Target, the probable chemoreceptor glutamine deamidase CheD from Clostridia: MNKEIKVGIADMKIARREGVLITYALGSCIGISLYDPAIKLAALLHIMLPEAGSMSDMNVFKFADTGIHEMLRKMGAFGGVKRRYQCKIAGGAKMFDMKGAGGIGNIGERNIRSVEAIMMAEQIRILKKDVGLNYARTMLVDAEDGSVKIRTAGRPEIIL

Starting design, a 63-residue minibinder: MKKERKEDLKEILMELLYELINDGDFSEDYIEFLFELASEDSDLLEIFMREYKNFRKAKRRKQ

Predicted starting complex, target first:
């Protein structure tokens, strides 16, 4: 009965009224959900890196800055209204100690900070987040009501 | 590719390969994505091939 919509790494999908958007393997990557409750419009984005930098990459969904802007553009085309969006995020973990990395190599933390900064600049409040720590997460977004579930191996399911 | 971006991608590739070992739901689509991502840079591809070999060894031991 419930349609499952898989959102790949560096990918974004939209569902309206029904269906469950699901993305796996949120280690240092961030899953970003936006939901417009007035029209039951859900989007789920899986970014890998905090910013595109010098643009030569054709996949805008790899990066928080280009990915979020494209998600907003596509949601707007479906009739979404930014001031109604409910934003929830998950991921940004550090799963491995990278030897010799020093203080520069915390990509999960940099991803979290980039998403937060971009949402602040867009005047979208992040209502709930399950970020950081040291384990990967699976994120599910139900288009019927905008509910978000986080699944983590060996831990109880969280509802954001 | 800049050194910082390459180090970030190495960490991400290791995380994704680790998830393949511990979650049986990942498909050949995931492996193909990781290979395509790593193929953008010869150093990343070398690391992918080495870590993928280690992943296969670890998975064989779990059987």
């Amino acid at each position: 009965m419930n349609k499952e919509i898989k959102v790949g790494i560096a990918d974004m999908k939209i569902a309206r009224r029904e269906g469950v958007l699901i993305t796996y393997a949120l280690g240092s990557c961030i899953g970003i959900s936006l939901y417009d409750p007035a029209i039951k419009l859900a989007a789920l984005l899986h970014i890998m890196l905090p910013e595109a930098g010098s643009m030569s990459d054709m996949n805008v969904f790899k990066f928080a800055d280009t990915g979020i802007h494209e998600m907003l553009r596509k949601m707007g085309a479906f009739g979404g209204v930014k001031r109604r969006y409910q934003c929830k995020i998950a991921g940004g973990a550090k799963m491995f100690d990278m030897k010799g990395a020093g203080g520069i190599g915390n990509i999960g933390e940099r991803n979290i900070r980039s998403v937060e900064a971009i949402m602040m600049a867009e005047q979208i409040r992040i209502l709930k987040k399950d970020v950081g720590l040291n384990y990967a997460r699976t994120m599910l977004v139900d288009a019927e009501d905008g509910s978000v579930k986080i699944r983590t191996a060996g831990r109880p399911e969280i509802i954001l | 590719m800049k050194k910082e971006r390459k180090e970030d991608l190495k960490e991400i590739l290791m995380e994704l390969l680790y998830e393949l070992i511990n979650d049986g739901d990942f498909s050949e689509d995931y492996i193909e994505f990781l290979f395509e991502l790593a193929s953008e840079d010869s150093d990343l591809l070398e690391i992918f091939m080495r870590e993928y070999k280690n992943f296969r060894k670890a998975k064989r031991r779990k059987q």

The site consists largely of target loops. The binder's first helix lies across a nonpolar stretch formed by target Met48, Leu49, Met95, Phe96 and Ile107, with polar Ser28 alongside. The following loop and second helix reach target Tyr24, Ala25 and Ile9, and target Lys62, Lys94 and Arg110 supply positive charges. All structures and changes in binding described here are computed from modelled interfaces, not measured. Each variant is made from the baseline, the best design up to that point, and compared with it.

## Variant 1: position 26

Phe26Gly renders the binder far less potent in the prediction. Phe26, in the loop after the first helix, rests against target Tyr24 and Ala25, and without it the model cannot place the binder reliably. Glycine removes the ring and loosens the backbone, and this particular design may have too little nearby support to compensate.

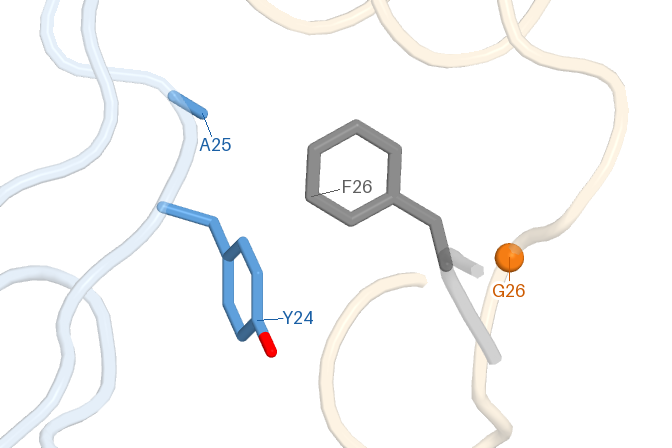
Phe26Gly beside target Tyr24 and Ala25, with the old side chain gray, the new one orange and target residues blue. These views use one predicted model apiece and draw its polar contacts as dashes; the text goes by what most predictions agree on, which may be fewer bonds.

## Variant 2: position 15

The predicted effect of Glu15Pro on binding is strongly detrimental. Glu15, in the first helix, hydrogen-bonds to the backbone and side chain of target Ser28 while lying against Gly27, Met95 and Phe96. Proline cannot make those bonds and tends to break helices; either could explain why no convincing complex emerges.

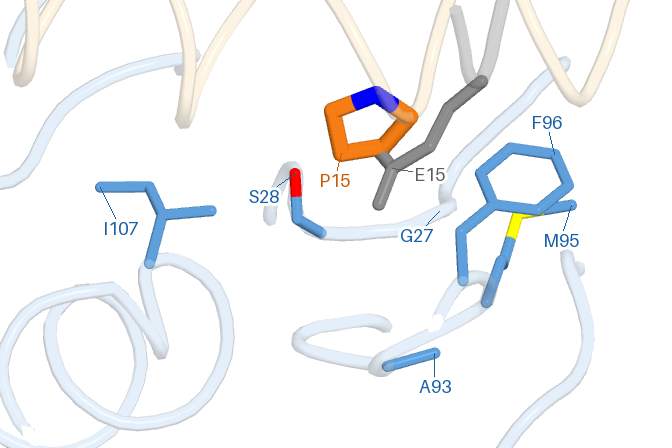
Glu15Pro, overlaid on the baseline pose, with target Gly27, Ser28, Met95 and Phe96.

## Variant 3: positions 11, 12 and 18

Relative to the baseline, the combination of Glu11Asp, Ile12Val and Tyr18Leu is predicted to bind far worse. Glu11 pairs with target Lys94, Ile12 contacts target Met48 and Leu49, and Tyr18 covers target Met95 and Phe96. All three replacements shrink the first helix's binding face, which may explain the uncertain placement, though none can be singled out.

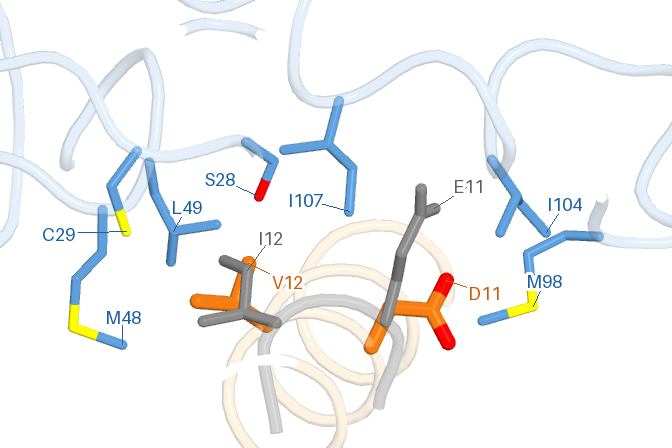
Ile12Val and Glu11Asp near target Met48, Leu49, Met98 and Ile107.

## Variant 4: positions 4, 12 and 15

With Glu4Asp, Ile12Val and Glu15Ile, predicted binding worsens sharply, and the binder has no dependable position. The first two mutations shorten side chains that touch target Ile104 and the Met48–Leu49 pair, respectively. Isoleucine at 15 suits a helix better than proline does, but it too lacks a polar group for target Ser28.

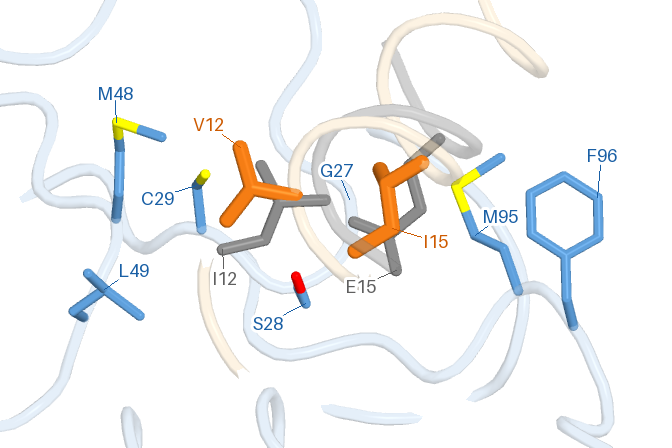
Glu15Ile and Ile12Val, overlaid on the baseline pose, with target Ser28, Met48, Leu49 and Met95.

## Variant 5: positions 8, 9 and 12

Asp8Trp, Leu9Ile and Ile12Trp together make the binder a much weaker predicted partner, with no well-defined complex. Asp8 forms a salt bridge with target Arg110, and Leu9 and Ile12 both meet target Leu49. The variant removes that charge and puts two large rings on successive helical turns, where they may crowd the interface.

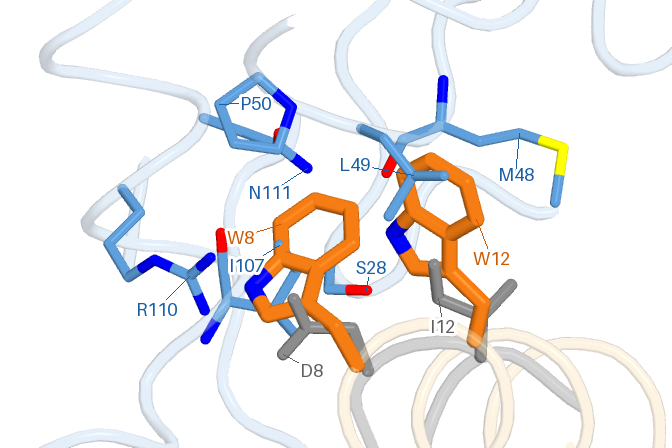
Ile12Trp and Asp8Trp, overlaid on the baseline pose, with target Met48, Leu49, Ile107 and Arg110.

## Variant 6: positions 4, 12 and 40

The computed effect of Glu4Arg, Ile12Thr and Glu40Gln is strongly unfavorable, leaving the binding mode unresolved. Arginine reverses the charge beside target Ile104, threonine brings a hydroxyl to target Met48 and Leu49, and glutamine gives up the salt bridge from loop residue Glu40 to target Lys62. Any of these could contribute.

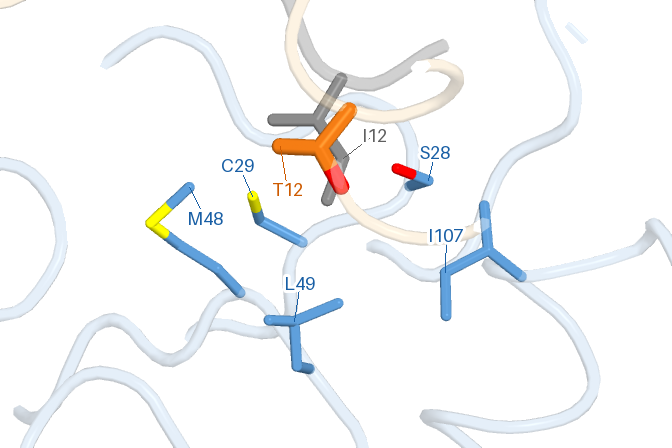
Ile12Thr, overlaid on the baseline pose, with target Cys29, Met48, Leu49 and Ile107.

## Variant 7: positions 11, 14 and 37

Against the baseline, Glu11Asp with Met14Tyr and Leu37Phe is expected to bind much more weakly. Aspartate may fall short of target Lys94. Met14 touches target Phe96, and Leu37, in the second helix, touches target Met48; rigid rings may fit these spots poorly. The model yields no trustworthy arrangement with which to check.

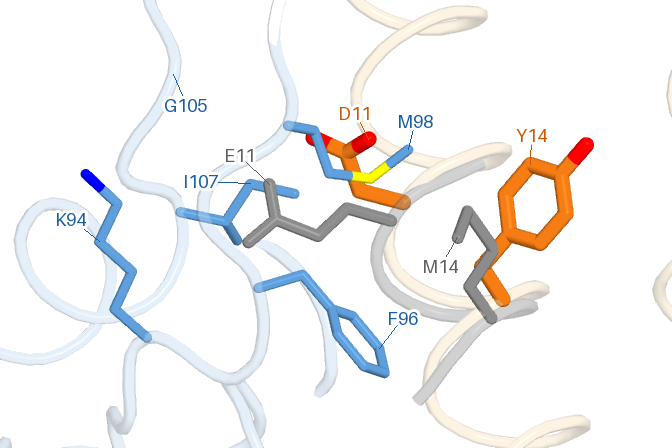
Glu11Asp and Met14Tyr near target Lys94, Phe96, Met98 and Ile107.

## Variant 8: positions 14, 26 and 37

For Met14Leu, Phe26His and Leu37Tyr, modelled binding drops steeply, and the binder's location becomes uncertain. Leucine adds a branch beside target Phe96, histidine offers a more polar ring to target Tyr24 and Ala25, and tyrosine adds bulk at target Met48. The earlier sensitivity of Phe26 makes it one suspect, but the effects are not separated.

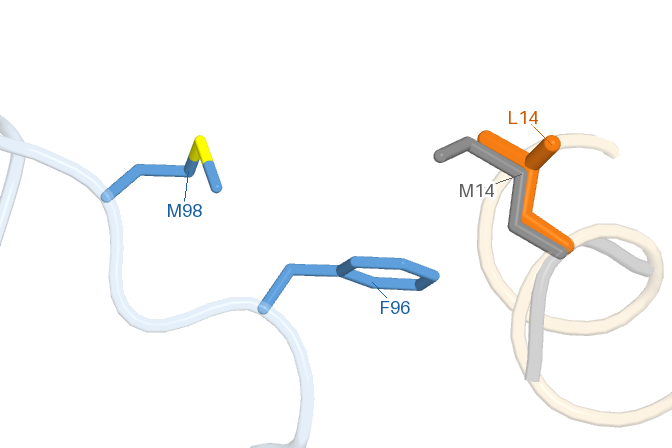
Met14Leu beside target Phe96 and Met98.

## Variant 9: positions 5, 11 and 15

Arg5Trp, Glu11Gln and Glu15Ala leave the binder far less potent by prediction, without a credible docked structure. Each alters a polar link from the first helix: Arg5 to the backbone of target Glu51, Glu11 to target Lys94, and Glu15 to target Ser28. Such directional interactions probably help hold the helix in register.

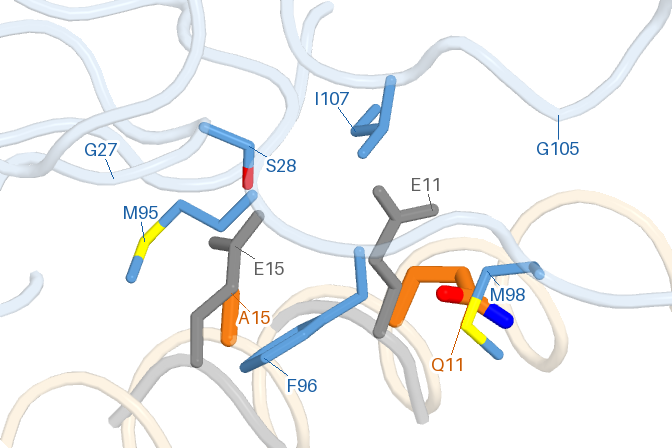
Glu11Gln and Glu15Ala, overlaid on the baseline pose, with target Ser28, Met95, Phe96 and Ile107.

## Variant 10: positions 8, 15 and 16

The effect of Asp8Ala, Glu15Gln and Leu16Ile on predicted binding is severely detrimental, and no orientation is well supported. Alanine cannot pair with target Arg110, and isoleucine reshapes the contact with target Ile9. Glutamine keeps the length of Glu15, so the carboxylate itself may matter at target Ser28, although the accompanying mutations leave this open.

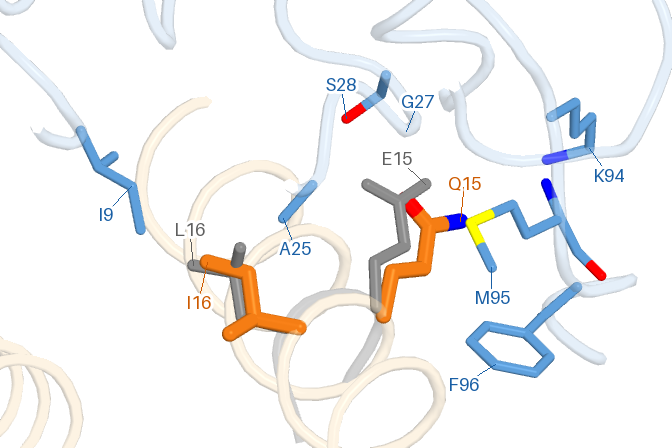
Glu15Gln and Leu16Ile, overlaid on the baseline pose, with target Ile9, Gly27, Ser28 and Met95.

## Variant 11: position 19

Compared with the baseline, Glu19Leu is predicted to bind better. Both side chains, late in the first helix, lie against target Ala25 and Ala136. Alanines offer a carboxylate no charged partner, so leucine probably wins by covering them without the cost of shedding water from a charge.

Elsewhere, binder Tyr30 gains a hydrogen bond to the backbone of target Tyr24, Asp25 reaches the same residue, and Ile12 meets target Ile107. The Glu11 salt bridge is lost, as are the contacts of Met14 with target Phe96 and Tyr18 with target Met95. This variant becomes the baseline.

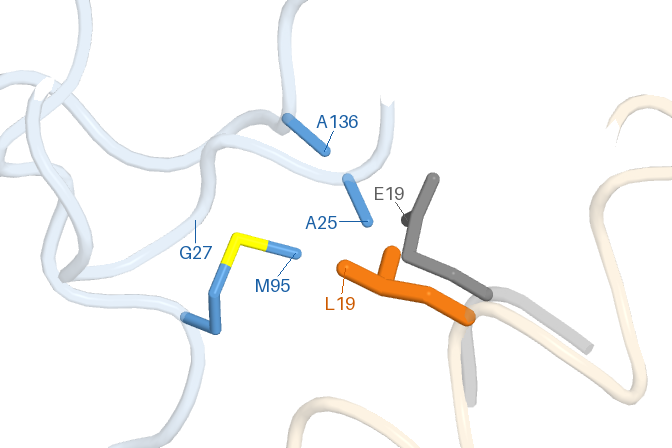
Glu19Leu among target Ala25, Gly27, Met95 and Ala136.

## Variant 12: positions 25, 26 and 39

When Asp25Glu, Phe26Gly and Ser39Thr are combined, predicted binding improves. The longer Glu25 keeps the loop's contact with target Tyr24 and adds a hydrogen bond to Thr138 and a salt bridge to Arg151. Gly26 only grazes target Tyr24, and position 39 makes no sustained contact in either form. Binder Asp29 also pairs with target Lys6, while Arg5 and Tyr30 reach target Phe63 and Ala25, respectively.

Phe26Gly, so costly in the starting design, is tolerated here, perhaps because the ring had already lost its steady contact in the Leu19 baseline. Glu25 is a plausible source of the gain but is not tested alone. All three mutations are carried forward.

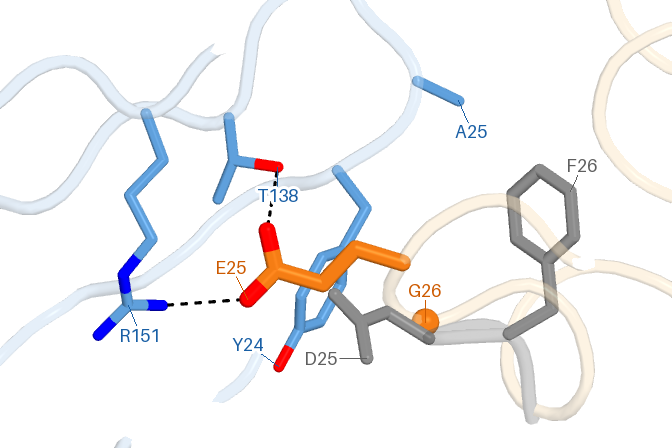
Asp25Glu and Phe26Gly near target Tyr24, Ala25, Thr138 and Arg151.

## Variant 13: position 14

Met14Lys renders the binder neither more nor less potent, as far as the prediction can tell. Met14 touches target Phe96 in the current baseline, and lysine does likewise, presumably through its hydrocarbon stem while its charge stays in water. The baseline keeps methionine.

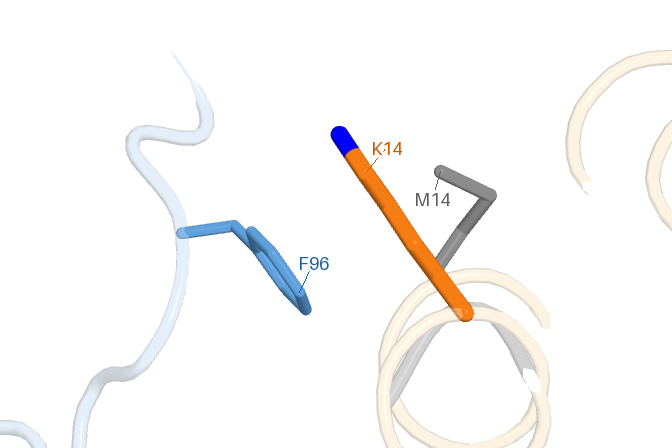
Met14Lys beside target Phe96.

## Variant 14: positions 4, 11 and 30

The modelled effect of Glu4Leu, Glu11Gln and Tyr30Ser is a large loss of binding. Leu4 loses Glu4's contact with target Ile104, whereas Gln11 retains target Ile107. In the second helix, Tyr30 covers target Ile9 and Ala25, but serine merely brushes Ile9. Binder Arg5 and Asp29 also lose their links to target Glu51 and Lys6. The missing ring is a likely, though unisolated, cause.

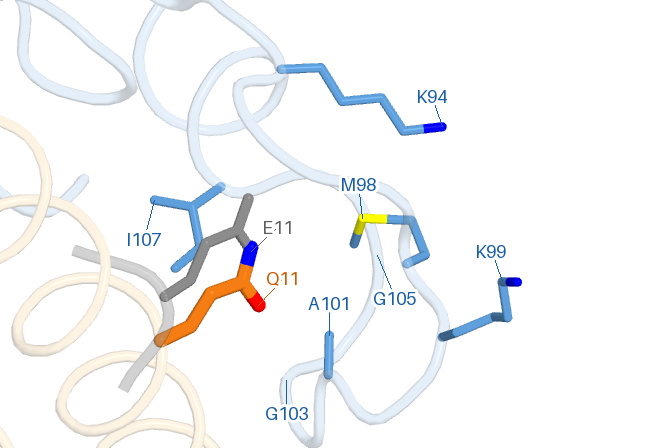
Glu11Gln near target Lys94, Met98 and Ile107.

## Variant 15: position 8

Relative to the baseline, Asp8Ile is predicted to bind worse. Isoleucine preserves the contacts with target Leu49 and Ile107 but forfeits the salt bridge to Arg110. Binder Arg5 gains target Met55, and Tyr30 loses target Ile9. Unlike Glu19, this acid has a charged partner, which probably explains why a nonpolar replacement does not pay.

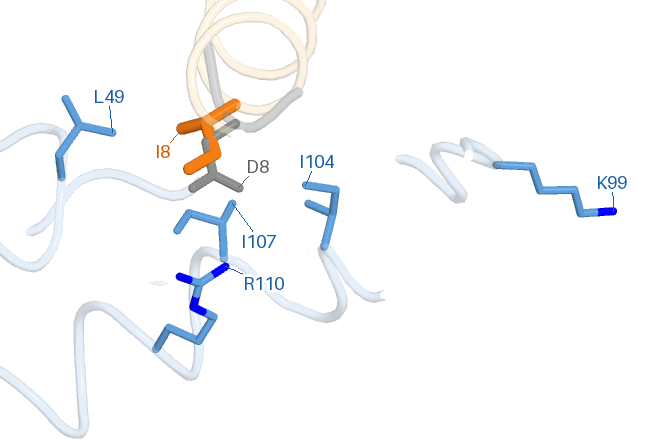
Asp8Ile near target Leu49, Ile107 and Arg110.

## Variant 16: position 12

With Ile12Asn alone, computed binding falls sharply, and the model no longer settles on a complex. Ile12 sits against target Met48, where an amide would probably lack hydrogen-bond partners. Together with the variants containing valine, threonine or tryptophan here, this suggests that both nonpolar character and size matter.

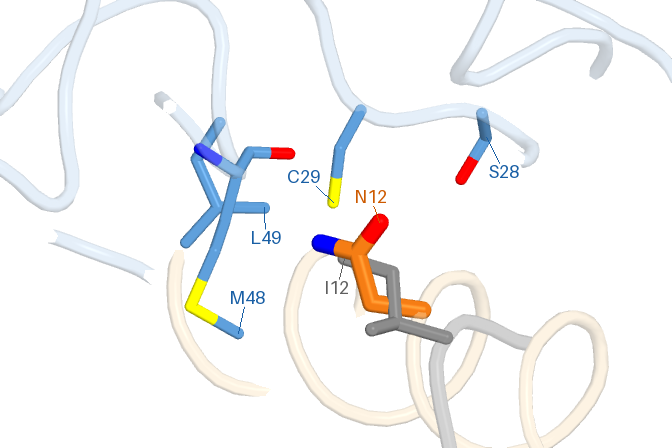
Ile12Asn, overlaid on the baseline pose, with target Ser28, Cys29, Met48 and Leu49.

## Variant 17: positions 14, 37 and 47

Met14Lys, Leu37Glu and Ile47Tyr render the binder more potent in the prediction. Glu37 trades leucine's contact with target Met48 for a salt bridge to Lys62, taking over from binder Glu40 despite the like charge of nearby target Asp57. Lys14 stays on target Phe96, and position 47, in the third helix, has no lasting target contact before or after.

Binder Gly26 gains a backbone hydrogen bond to target Lys6, Tyr30 reaches target His46, and Phe33 meets target Lys62, while Leu16 leaves target Ile9. Since Met14Lys is neutral alone, the gain probably comes from Glu37, an indirect effect of Tyr47, or both. All three mutations are kept.

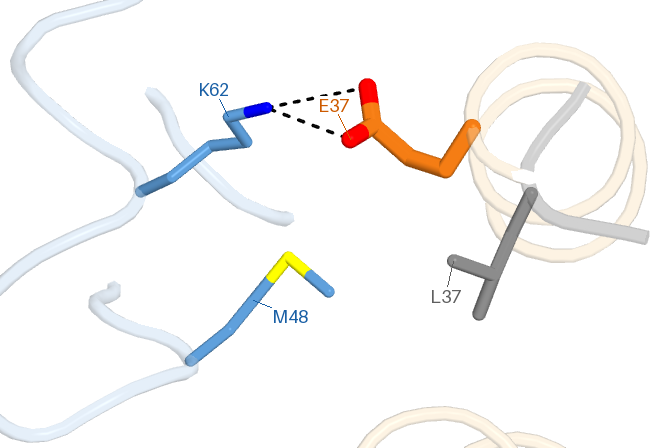
Leu37Glu near target Met48 and Lys62.

## What the target asks of a binder

The best design overall is variant 17, with Met14Lys, Glu19Leu, Asp25Glu, Phe26Gly, Leu37Glu, Ser39Thr and Ile47Tyr. Its interface is confidently modelled, and it is predicted to bind far better than the starting design.

Final sequence: MKKERKEDLKEILKELLYLLINDGEGSEDYIEFLFEEATEDSDLLEYFMREYKNFRKAKRRKQ

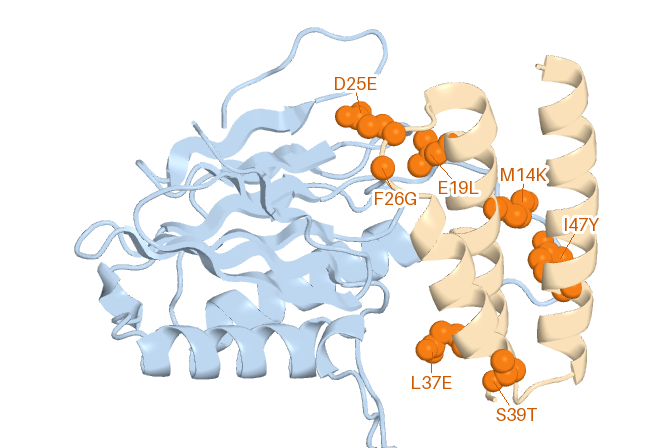
The whole final complex, with the target pale blue, the binder pale orange and side chains that differ from the start as orange spheres.

The predictions favor a first helix with isoleucine at 12 against target Met48, glutamate at 15 bonded to target Ser28, and leucine at 19 over target Ala25 and Ala136. Position 14 accepts a long, flexible methionine or lysine. Aromatic residues complete the packing, with Tyr18 on target Met95 and Phe96, and Tyr30 and Phe33 around target Ile9, though none is varied alone.

Around this core, the predictions favor acids facing the target's positive charges: Asp8 and Glu4 at Arg110, Glu25 at Arg151, Asp29 at Lys6 and Glu37 at Lys62. Only Asp8 is tested singly. Binder Arg5 adds hydrogen bonds to the target backbone at Glu51 and Ala52.

They disfavor a polar residue at 12, proline at 15, an unpaired charge at 19 and loss of the acid at 8. Resizing Ile12, making other replacements at Glu15 or shrinking Tyr30 also looks risky, and glycine at 26 is favored only in the company of the changes at 19, 25 and 39.